Designing a minibinder against HypA

An exposed beta strand beside a helix poses a mixed chemical problem. A partner has to satisfy backbone hydrogen bonds, cover nonpolar side chains and accommodate charged groups that are already comfortable in water. Here that surface belonged to the bacterial hydrogenase maturation factor HypA. All structures and binding effects below were computed, not measured, and may be mistaken.

The target sequence was: MHELGVVMEVIKVVEKAMKDNDLQQVEKIVLQIGEISSMIPRYILQCFPAAVEGTCLEDTELAIEILPANALCKDCRKVYPAVPTKGVCPHCGSENKELLGGREFNIKEIVAC

The starting binder, 63 residues long, was: QELRLSAGEREEFKRMAREYLRENGVDVPDLRIRVRRKDNILMIEIPIPHKGRKRIWFMYLRQ

This is the structural model for those sequences.
């Protein structure tokens, strides 16, 4: 499962951060997922409890922030939201664009004690 | 994994990290960082001590 493999990688990174910072428990992990990422937040949330069962992260909360897919119009140089406009610049009608974000999959923060 | 940084590089990354935190309403006077490379991305770990808890923020720089 694609999302399960990604969740396992998140756990690996968090466990390494715990070791490097002498942390015993993690209360919360905050992820950032781009709104046009191939990673579906609901599936990530569904995989996480099973992936952490029986580990030191068993009681850890997983939270997800969605990051917008903003586009830069290459013709008029204005920034616009790519999803609601369907990739068409609302200012000049151009489809010639550069995505500035929206495909992220990152750990933003862990909260530990 | 963790990169060894020159003093100049470390101060540059600390400035960037401080601005990143400030944009999110966080000010850390004794900022410390760890920098790791994964492919063409630098992952900067920013430990933030906070009243009996520890927060670790991550900042990402594409090479």
């Amino acid at each position: 499962m694609h999302e399960l493999g990604v969740v396992m990688e998140v756990i690996k990174v968090v466990e390494k951060a715990m070791k490097d910072n002498d942390l015993q428990q993690v209360e919360k992990i905050v992820l950032q997922i781009g709104e046009i990422s191939s990673m579906i937040p609901r599936y990530i949330l569904q995989c996480f409890p099973a992936a952490v069962e029986g580990t030191c992260l068993e009681d850890t909360e997983l939270a997800i922030e969605i990051l917008p897919a903003n586009a830069l119009c290459k013709d008029c140089r204005k920034v616009y939201p790519a999803v609601p406009t369907k990739g068409v610049c609302p200012h000049c009608g151009s489809e010639n664009k550069e995505l500035l974000g929206g495909r992220e999959f990152n750990i933003k923060e862990i909260v530990a004690c | 994994q963790e990169l060894r940084l020159s003093a100049g590089e470390r101060e540059e990354f600390k400035r960037m990290a401080r601005e990143y935190l400030r944009e999110n309403g966080v000010d850390v006077p004794d900022l410390r960082i760890r920098v790791r490379r994964k492919d063409n991305i630098l992952m900067i770990e920013i430990p933030i001590p906070h009243k009996g808890r520890k927060r670790i923020w991550f900042m990402y720089l594409r090479q």

The binder's third strand paired with the target's backbone at Lys108, Ile110 and Ala112, while its first two strands faced the target helix bearing Lys16, Asp20 and Asn21. Each variant was made from the best binder so far, the incumbent, and its mutations were kept only if predicted binding improved.

The first variant was E45D+F58R. Binder Glu45 lay near the like charge of target Asp20, and binder Phe58 rested against target Ile107 and Lys108. The pair was predicted to diminish binding. No reliable bound structure emerged, though placing a charged arginine against an isoleucine was a plausible cost.

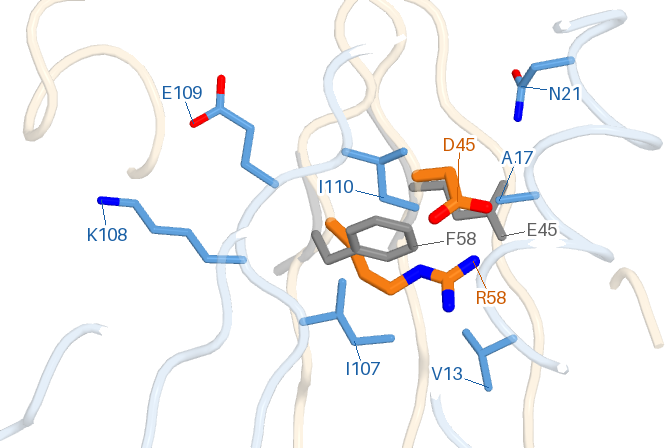
F58R and E45D near target Asn21, Ile107 and Lys108, with old side chains gray, new ones orange and target residues blue. Each close-up shows one of several predicted models, with close polar atoms joined by dashes; only those that persist from model to model count as bonds in the text.

K54V+I56N+F58I changed the three residues that paired with the target's backbone. Their side chains had also touched the target: Lys54 at Leu23, Ile56 at Asn21, Leu23 and Ile110, and Phe58 at Ile107 and Lys108. The predicted effect was strongly negative. The binder could not be placed with confidence; a polar asparagine and a lost ring may have left this largely nonpolar strip poorly covered.

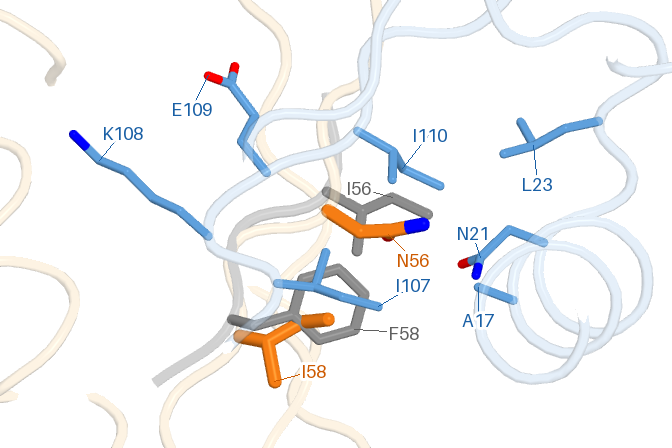
F58I and I56N, overlaid on the incumbent's pose, near target Leu23, Ile107 and Ile110.

In N24L+R36W+E45N, binder Asn24 had grazed target Lys108, binder Arg36 had leaned on target Lys16 and formed a salt bridge with Asp20, and binder Glu45 had neighbored that same aspartate. This combination was predicted to diminish binding. Its bound arrangement was too uncertain for contacts to explain why.

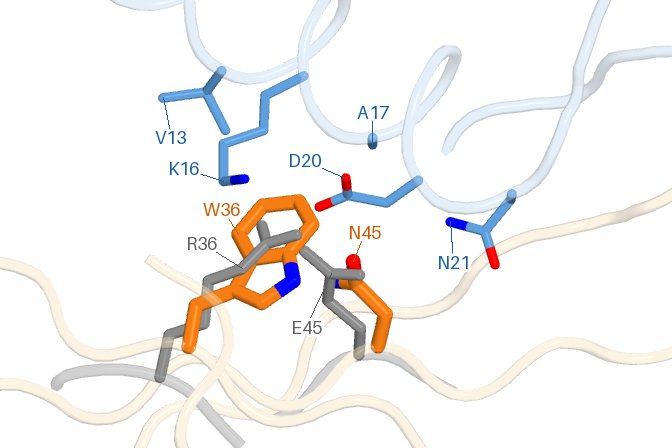
R36W and E45N beside target Lys16, Asp20 and Asn21.

Next came R53N+R55M+F58L. The two binder arginines had formed salt bridges with target Glu27 and Glu109, respectively, and the phenylalanine had covered target Ile107. Together the mutations were predicted to diminish binding sharply. There was no dependable pose to inspect, but giving up both charge pairs and an aromatic ring probably removed too much support at once.

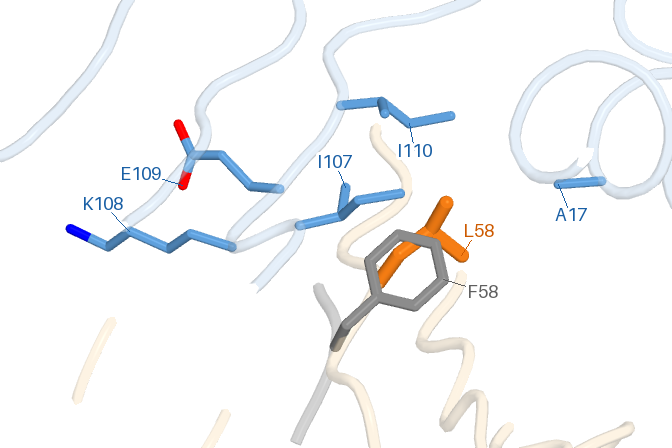
F58L among target Ala17, Ile107, Lys108 and Ile110.

E23Q+R36Y+I56V altered binder Glu23, which had no lasting target contact, along with Arg36, beside target Lys16 and Asp20, and binder Ile56, against target Asn21, Leu23 and Ile110. The variant was predicted to boost binding and became the incumbent.

The new Tyr36 lay against target Lys16 and hydrogen-bonded to Asp20, while binder Val56 kept both packing and backbone pairing with target Ile110. Binder Glu45 and Phe58 also gained contact with the target helix. Tyrosine may have relieved repulsion from the lysine while still offering the aspartate a partner, although no single mutation could be credited.

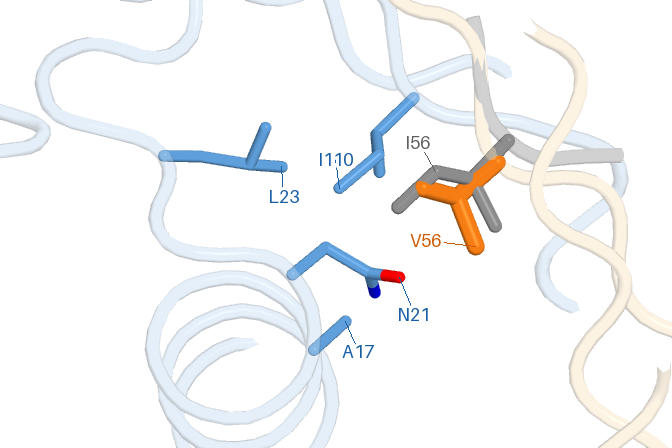
I56V beside target Asn21, Leu23 and Ile110.

Y20L+E45V replaced binder Tyr20, which brushed target Lys108, and binder Glu45, now resting on target Ala17 and Asp20. The predicted effect was negative. The leucine made no persistent contact, the valine scarcely reached target Asn21, and binder Phe58 traded the target helix for Ile110. The lost packing apparently outweighed any relief from separating two acids.

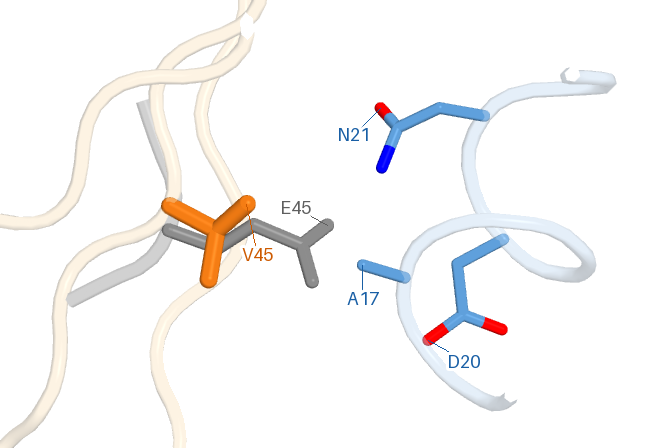
E45V facing target Ala17, Asp20 and Asn21.

Before K38V+W57Y, binder Lys38 formed a salt bridge with target Glu9, and binder Trp57 lay across target Lys108 and Glu109, hydrogen-bonding to the latter. The predicted effect was positive, and both mutations were carried forward.

Binder Val38 had no stable target partner, but Tyr57 kept the packing and hydrogen bond with target Glu109. Binder Asn24 gained a hydrogen bond to target Lys108, and binder Arg55 and Phe58 settled against target Val111 and Ile110, respectively. Perhaps the smaller ring served the glutamate equally well while freeing the lysine for another partner.

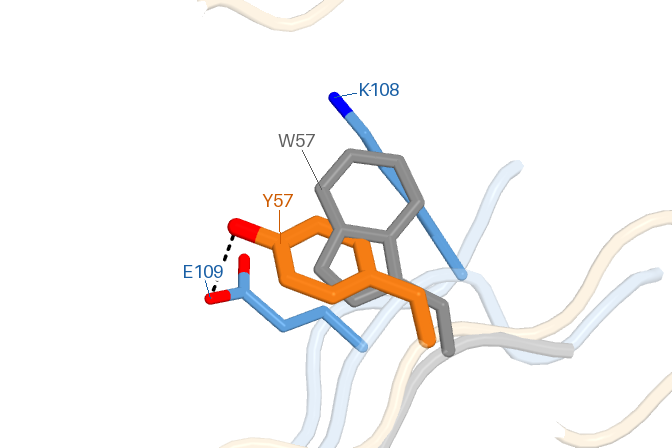
W57Y over target Lys108 and Glu109.

K54Y+V56M returned to the paired strand, where binder Lys54 touched target Leu23 and binder Val56 bonded to the backbone of target Ile110. It was predicted to diminish binding greatly. Backbone pairing survived, and methionine reached target Asn21, Leu23 and Ile110, yet binder Arg53 and Arg55 left target Val111, and binder Tyr57 lost its hydrogen bond. The added bulk may have disturbed how the neighboring side chains sat.

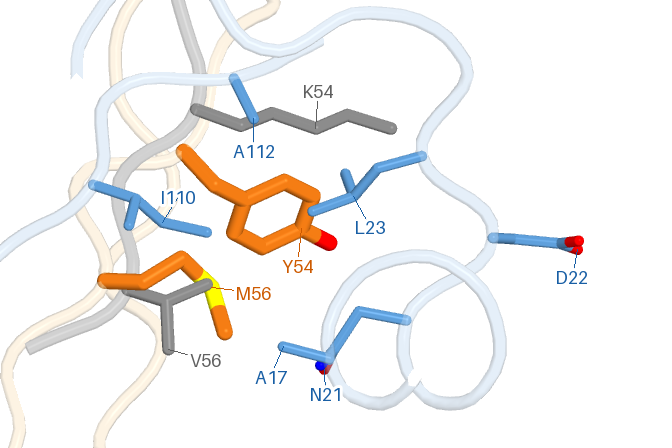
V56M and K54Y near target Asn21, Leu23, Ile110 and Ala112.

In E45A+Y60W, the original glutamate had hydrogen-bonded to target Asn21, and the tyrosine had touched target Asn106 and Ile107 while bonding to the latter's backbone. The predicted effect was large and negative. Alanine only skimmed Asn21, and tryptophan contacted target Val13 and Ile107 without that backbone bond. Binder Arg34 also lost its bond to target Asn21. Extra nonpolar surface seemed a poor exchange for well-placed polar groups.

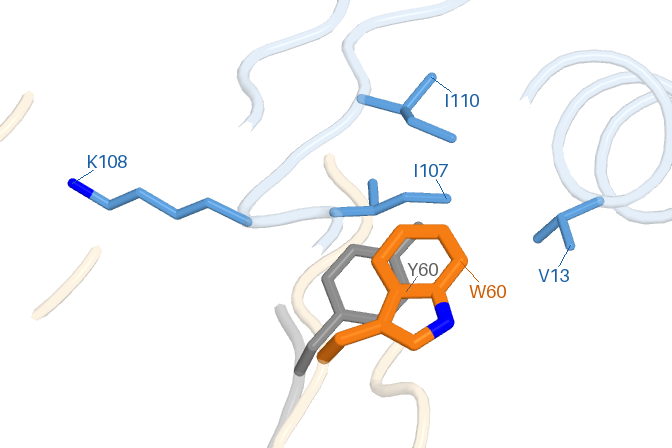
Y60W near target Val13 and Ile107, with the incumbent overlaid on the variant's pose.

P49R+R53Q changed binder Pro49, which had no regular target contact, and Arg53, which lay on target Glu27 and Val111 and formed a salt bridge with the glutamate. These mutations were predicted to boost binding, making this the incumbent.

Binder Gln53 hydrogen-bonded to target Glu27, while the new arginine found no consistent partner. Binder Pro47 and Val56 now met target Asn21, and binder Lys54 bonded to the backbone of target Asp22, although binder Tyr36 gave up its packing on target Lys16 and its bond to Asp20. A closer fit around the end of the target helix was one possible explanation, with either mutation potentially responsible.

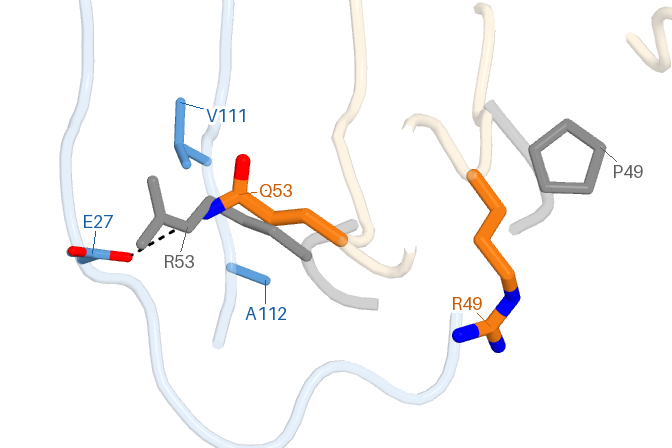
R53Q and P49R with target Glu27, Val111 and Ala112.

M43R+K54P+Y57W involved binder Met43, by then without a steady partner; binder Lys54, touching target Asp22, Leu23 and Ala112; and binder Tyr57, on target Glu109. The predicted effect was negative. Arginine reached target Val13 and tryptophan spanned target Lys108 and Glu109 without a hydrogen bond, while proline retained only Ala112. Lacking both lysine's reach and a backbone NH, proline was probably ill suited to this strand.

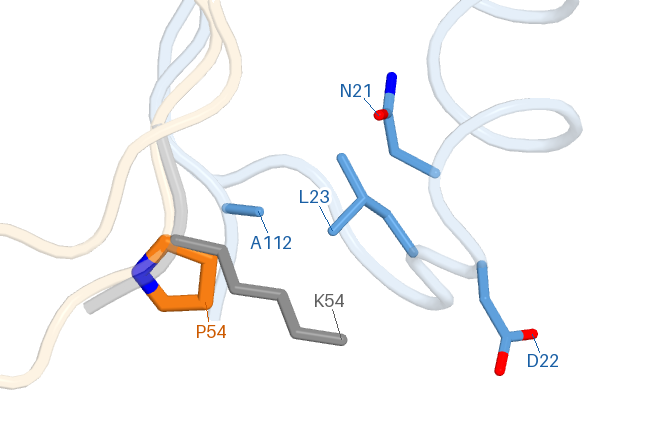
K54P beside target Asp22, Leu23 and Ala112.

S6T+Y57W combined a change at binder Ser6, a loop residue with no sustained target contact, with replacement of the tyrosine bonded to target Glu109. It was predicted to diminish binding. Threonine likewise stayed unengaged, and tryptophan kept the hydrogen bond and added target Lys108, but binder Lys54 lost its bond to target Asp22. The larger ring was the likelier cause, though its own contacts did not show why.

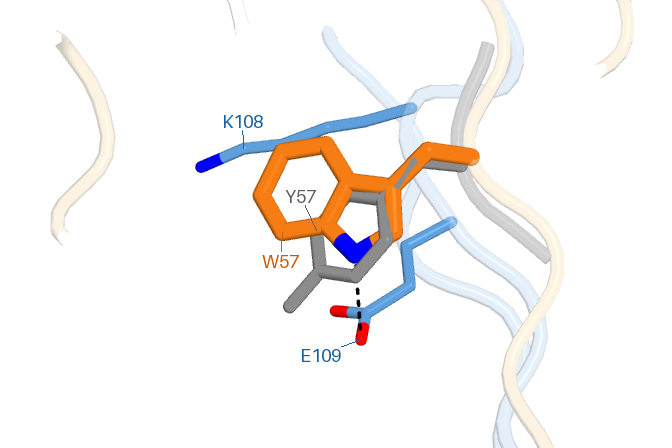
Y57W against target Lys108 and Glu109.

R55N+V56M+Y57E altered three consecutive binder residues. Arg55 and Tyr57 had both engaged target Glu109, and the valine between them had touched target Asn21 and Ile110. The variant was predicted to diminish binding severely, and its placement was unresolved. Removing a positive charge and adding a negative one beside Glu109 likely turned attraction into repulsion.

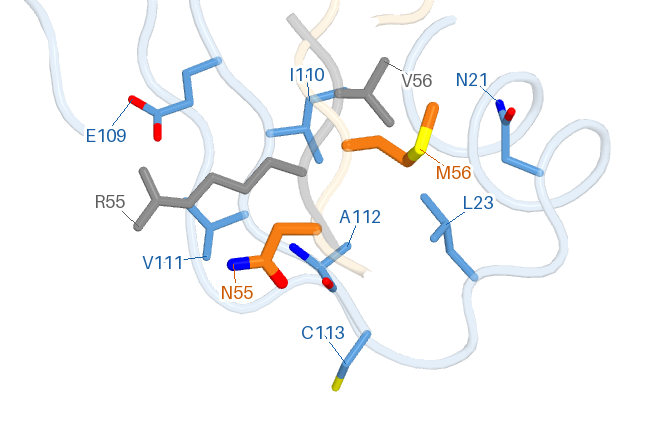
V56M and R55N near target Leu23, Glu109, Ile110 and Val111.

M43R+Y57W again replaced the unengaged methionine and the tyrosine on target Glu109, this time leaving binder Lys54 in place. The predicted effect was negative. Arginine touched target Val13, and tryptophan covered target Lys108 while bonding to Glu109, but binder Asn24, Glu45 and Lys54 lost hydrogen bonds. This again suggested that added packing could come at the expense of polar contacts elsewhere.

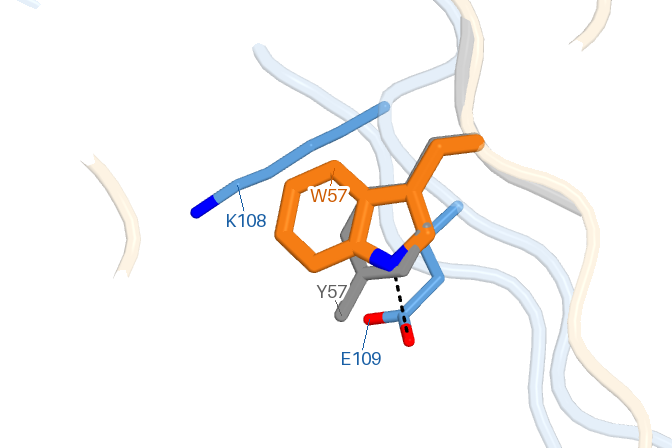
Y57W alongside target Lys108 and Glu109.

With Y36R+K54A, the outgoing tyrosine had hydrogen-bonded to target Lys16, and the outgoing lysine had contacted target Asp22, Leu23 and Ala112. The pair was predicted to diminish binding. Arginine recovered the salt bridge with target Asp20 but brought positive charge back beside Lys16, and alanine kept only the backbone pairing. Either that repulsion or the lost grip on the target loop could have been responsible.

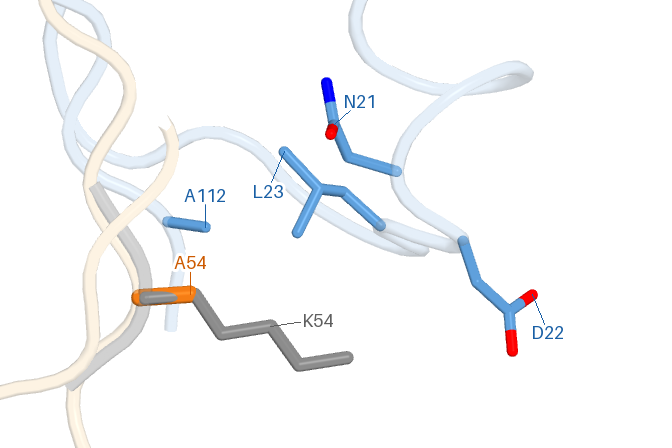
K54A next to target Asp22, Leu23 and Ala112.

E45S+K54Y exchanged the glutamate bonded to target Asn21 and the lysine lying along target Asp22 and Leu23. Here the predicted effect was strongly negative. Serine made no lasting contact, and tyrosine preserved the contacts with target Leu23 and Ala112 but not Asp22. Binder Tyr36 and Tyr57 also lost their bonds to target Lys16 and Glu109. Serine was probably too short, and the ring a poor substitute for a flexible amine.

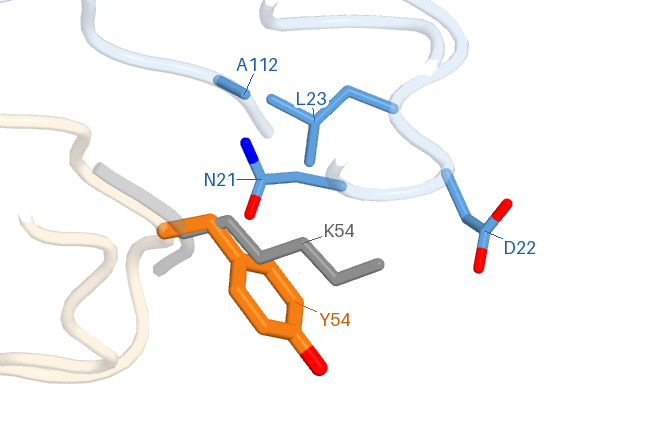
K54Y near target Asn21, Asp22, Leu23 and Ala112.

Y36T+V56I replaced the tyrosine bonded to target Lys16 and the valine resting on target Asn21 and Ile110. The mutations were predicted to diminish binding. Threonine held no target residue, while isoleucine touched target Ala17, Asn21 and Leu23. Binder Arg34, Glu45 and Pro47 all lost interactions with target Asn21, suggesting that the extra carbon crowded this spot, though the missing tyrosine could also have mattered.

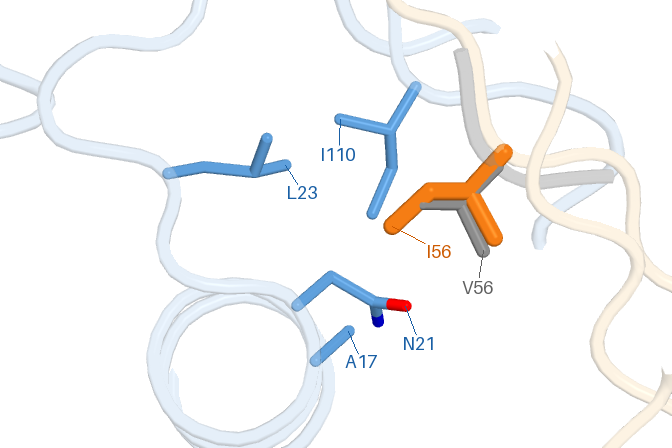
V56I among target Ala17, Asn21, Leu23 and Ile110.

The best design therefore carried E23Q+R36Y+K38V+P49R+R53Q+I56V+W57Y, a set predicted to boost binding greatly over the start, and its interface was modelled with confidence.

Its sequence was: QELRLSAGEREEFKRMAREYLRQNGVDVPDLRIRVYRVDNILMIEIPIRHKGQKRVYFMYLRQ

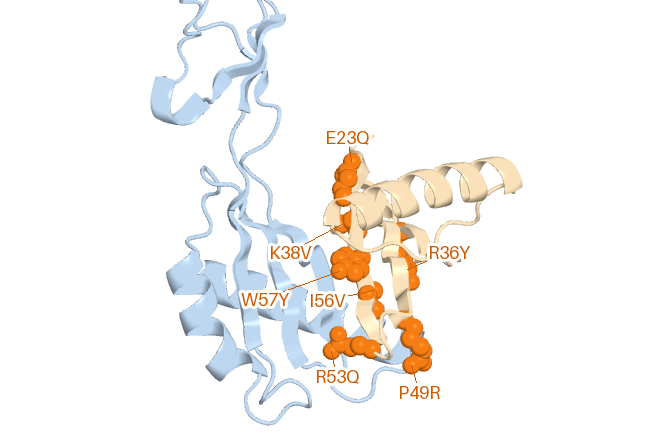
The final complex, with the target pale blue, the binder pale orange and side chains that differ from the start as orange spheres.

The predictions favored a binder strand paired through positions 54, 56 and 58 with target Ala112, Ile110 and Lys108. They preferred a long, flexible lysine at 54 for target Asp22 and Leu23, a compact valine at 56, and an aromatic phenylalanine at 58 for target Ile107 and Ile110. On the strand's other face, binder Arg55 and Tyr57 offered a positive charge and a hydrogen bond to target Glu109. At its ends, a neutral glutamine at 53 sufficed for target Glu27, and binder Tyr60 bonded to the backbone of target Ile107.

Toward the target helix, the predictions favored polar side chains with reach: binder Tyr36 for target Lys16, and binder Arg34 and Glu45 for target Asn21. Every variant that replaced Glu45 fared worse, despite the nearby target aspartate. Also disfavored were variants with more bulk at 56, tryptophan at 57 or 60, an acid facing target Glu109, or any tested replacement for binder Lys54 or Phe58. Because mutations always came in groups, these preferences remained inferences, but predicted binding generally benefited more from a snug strand with its hydrogen bonds intact than from larger side chains.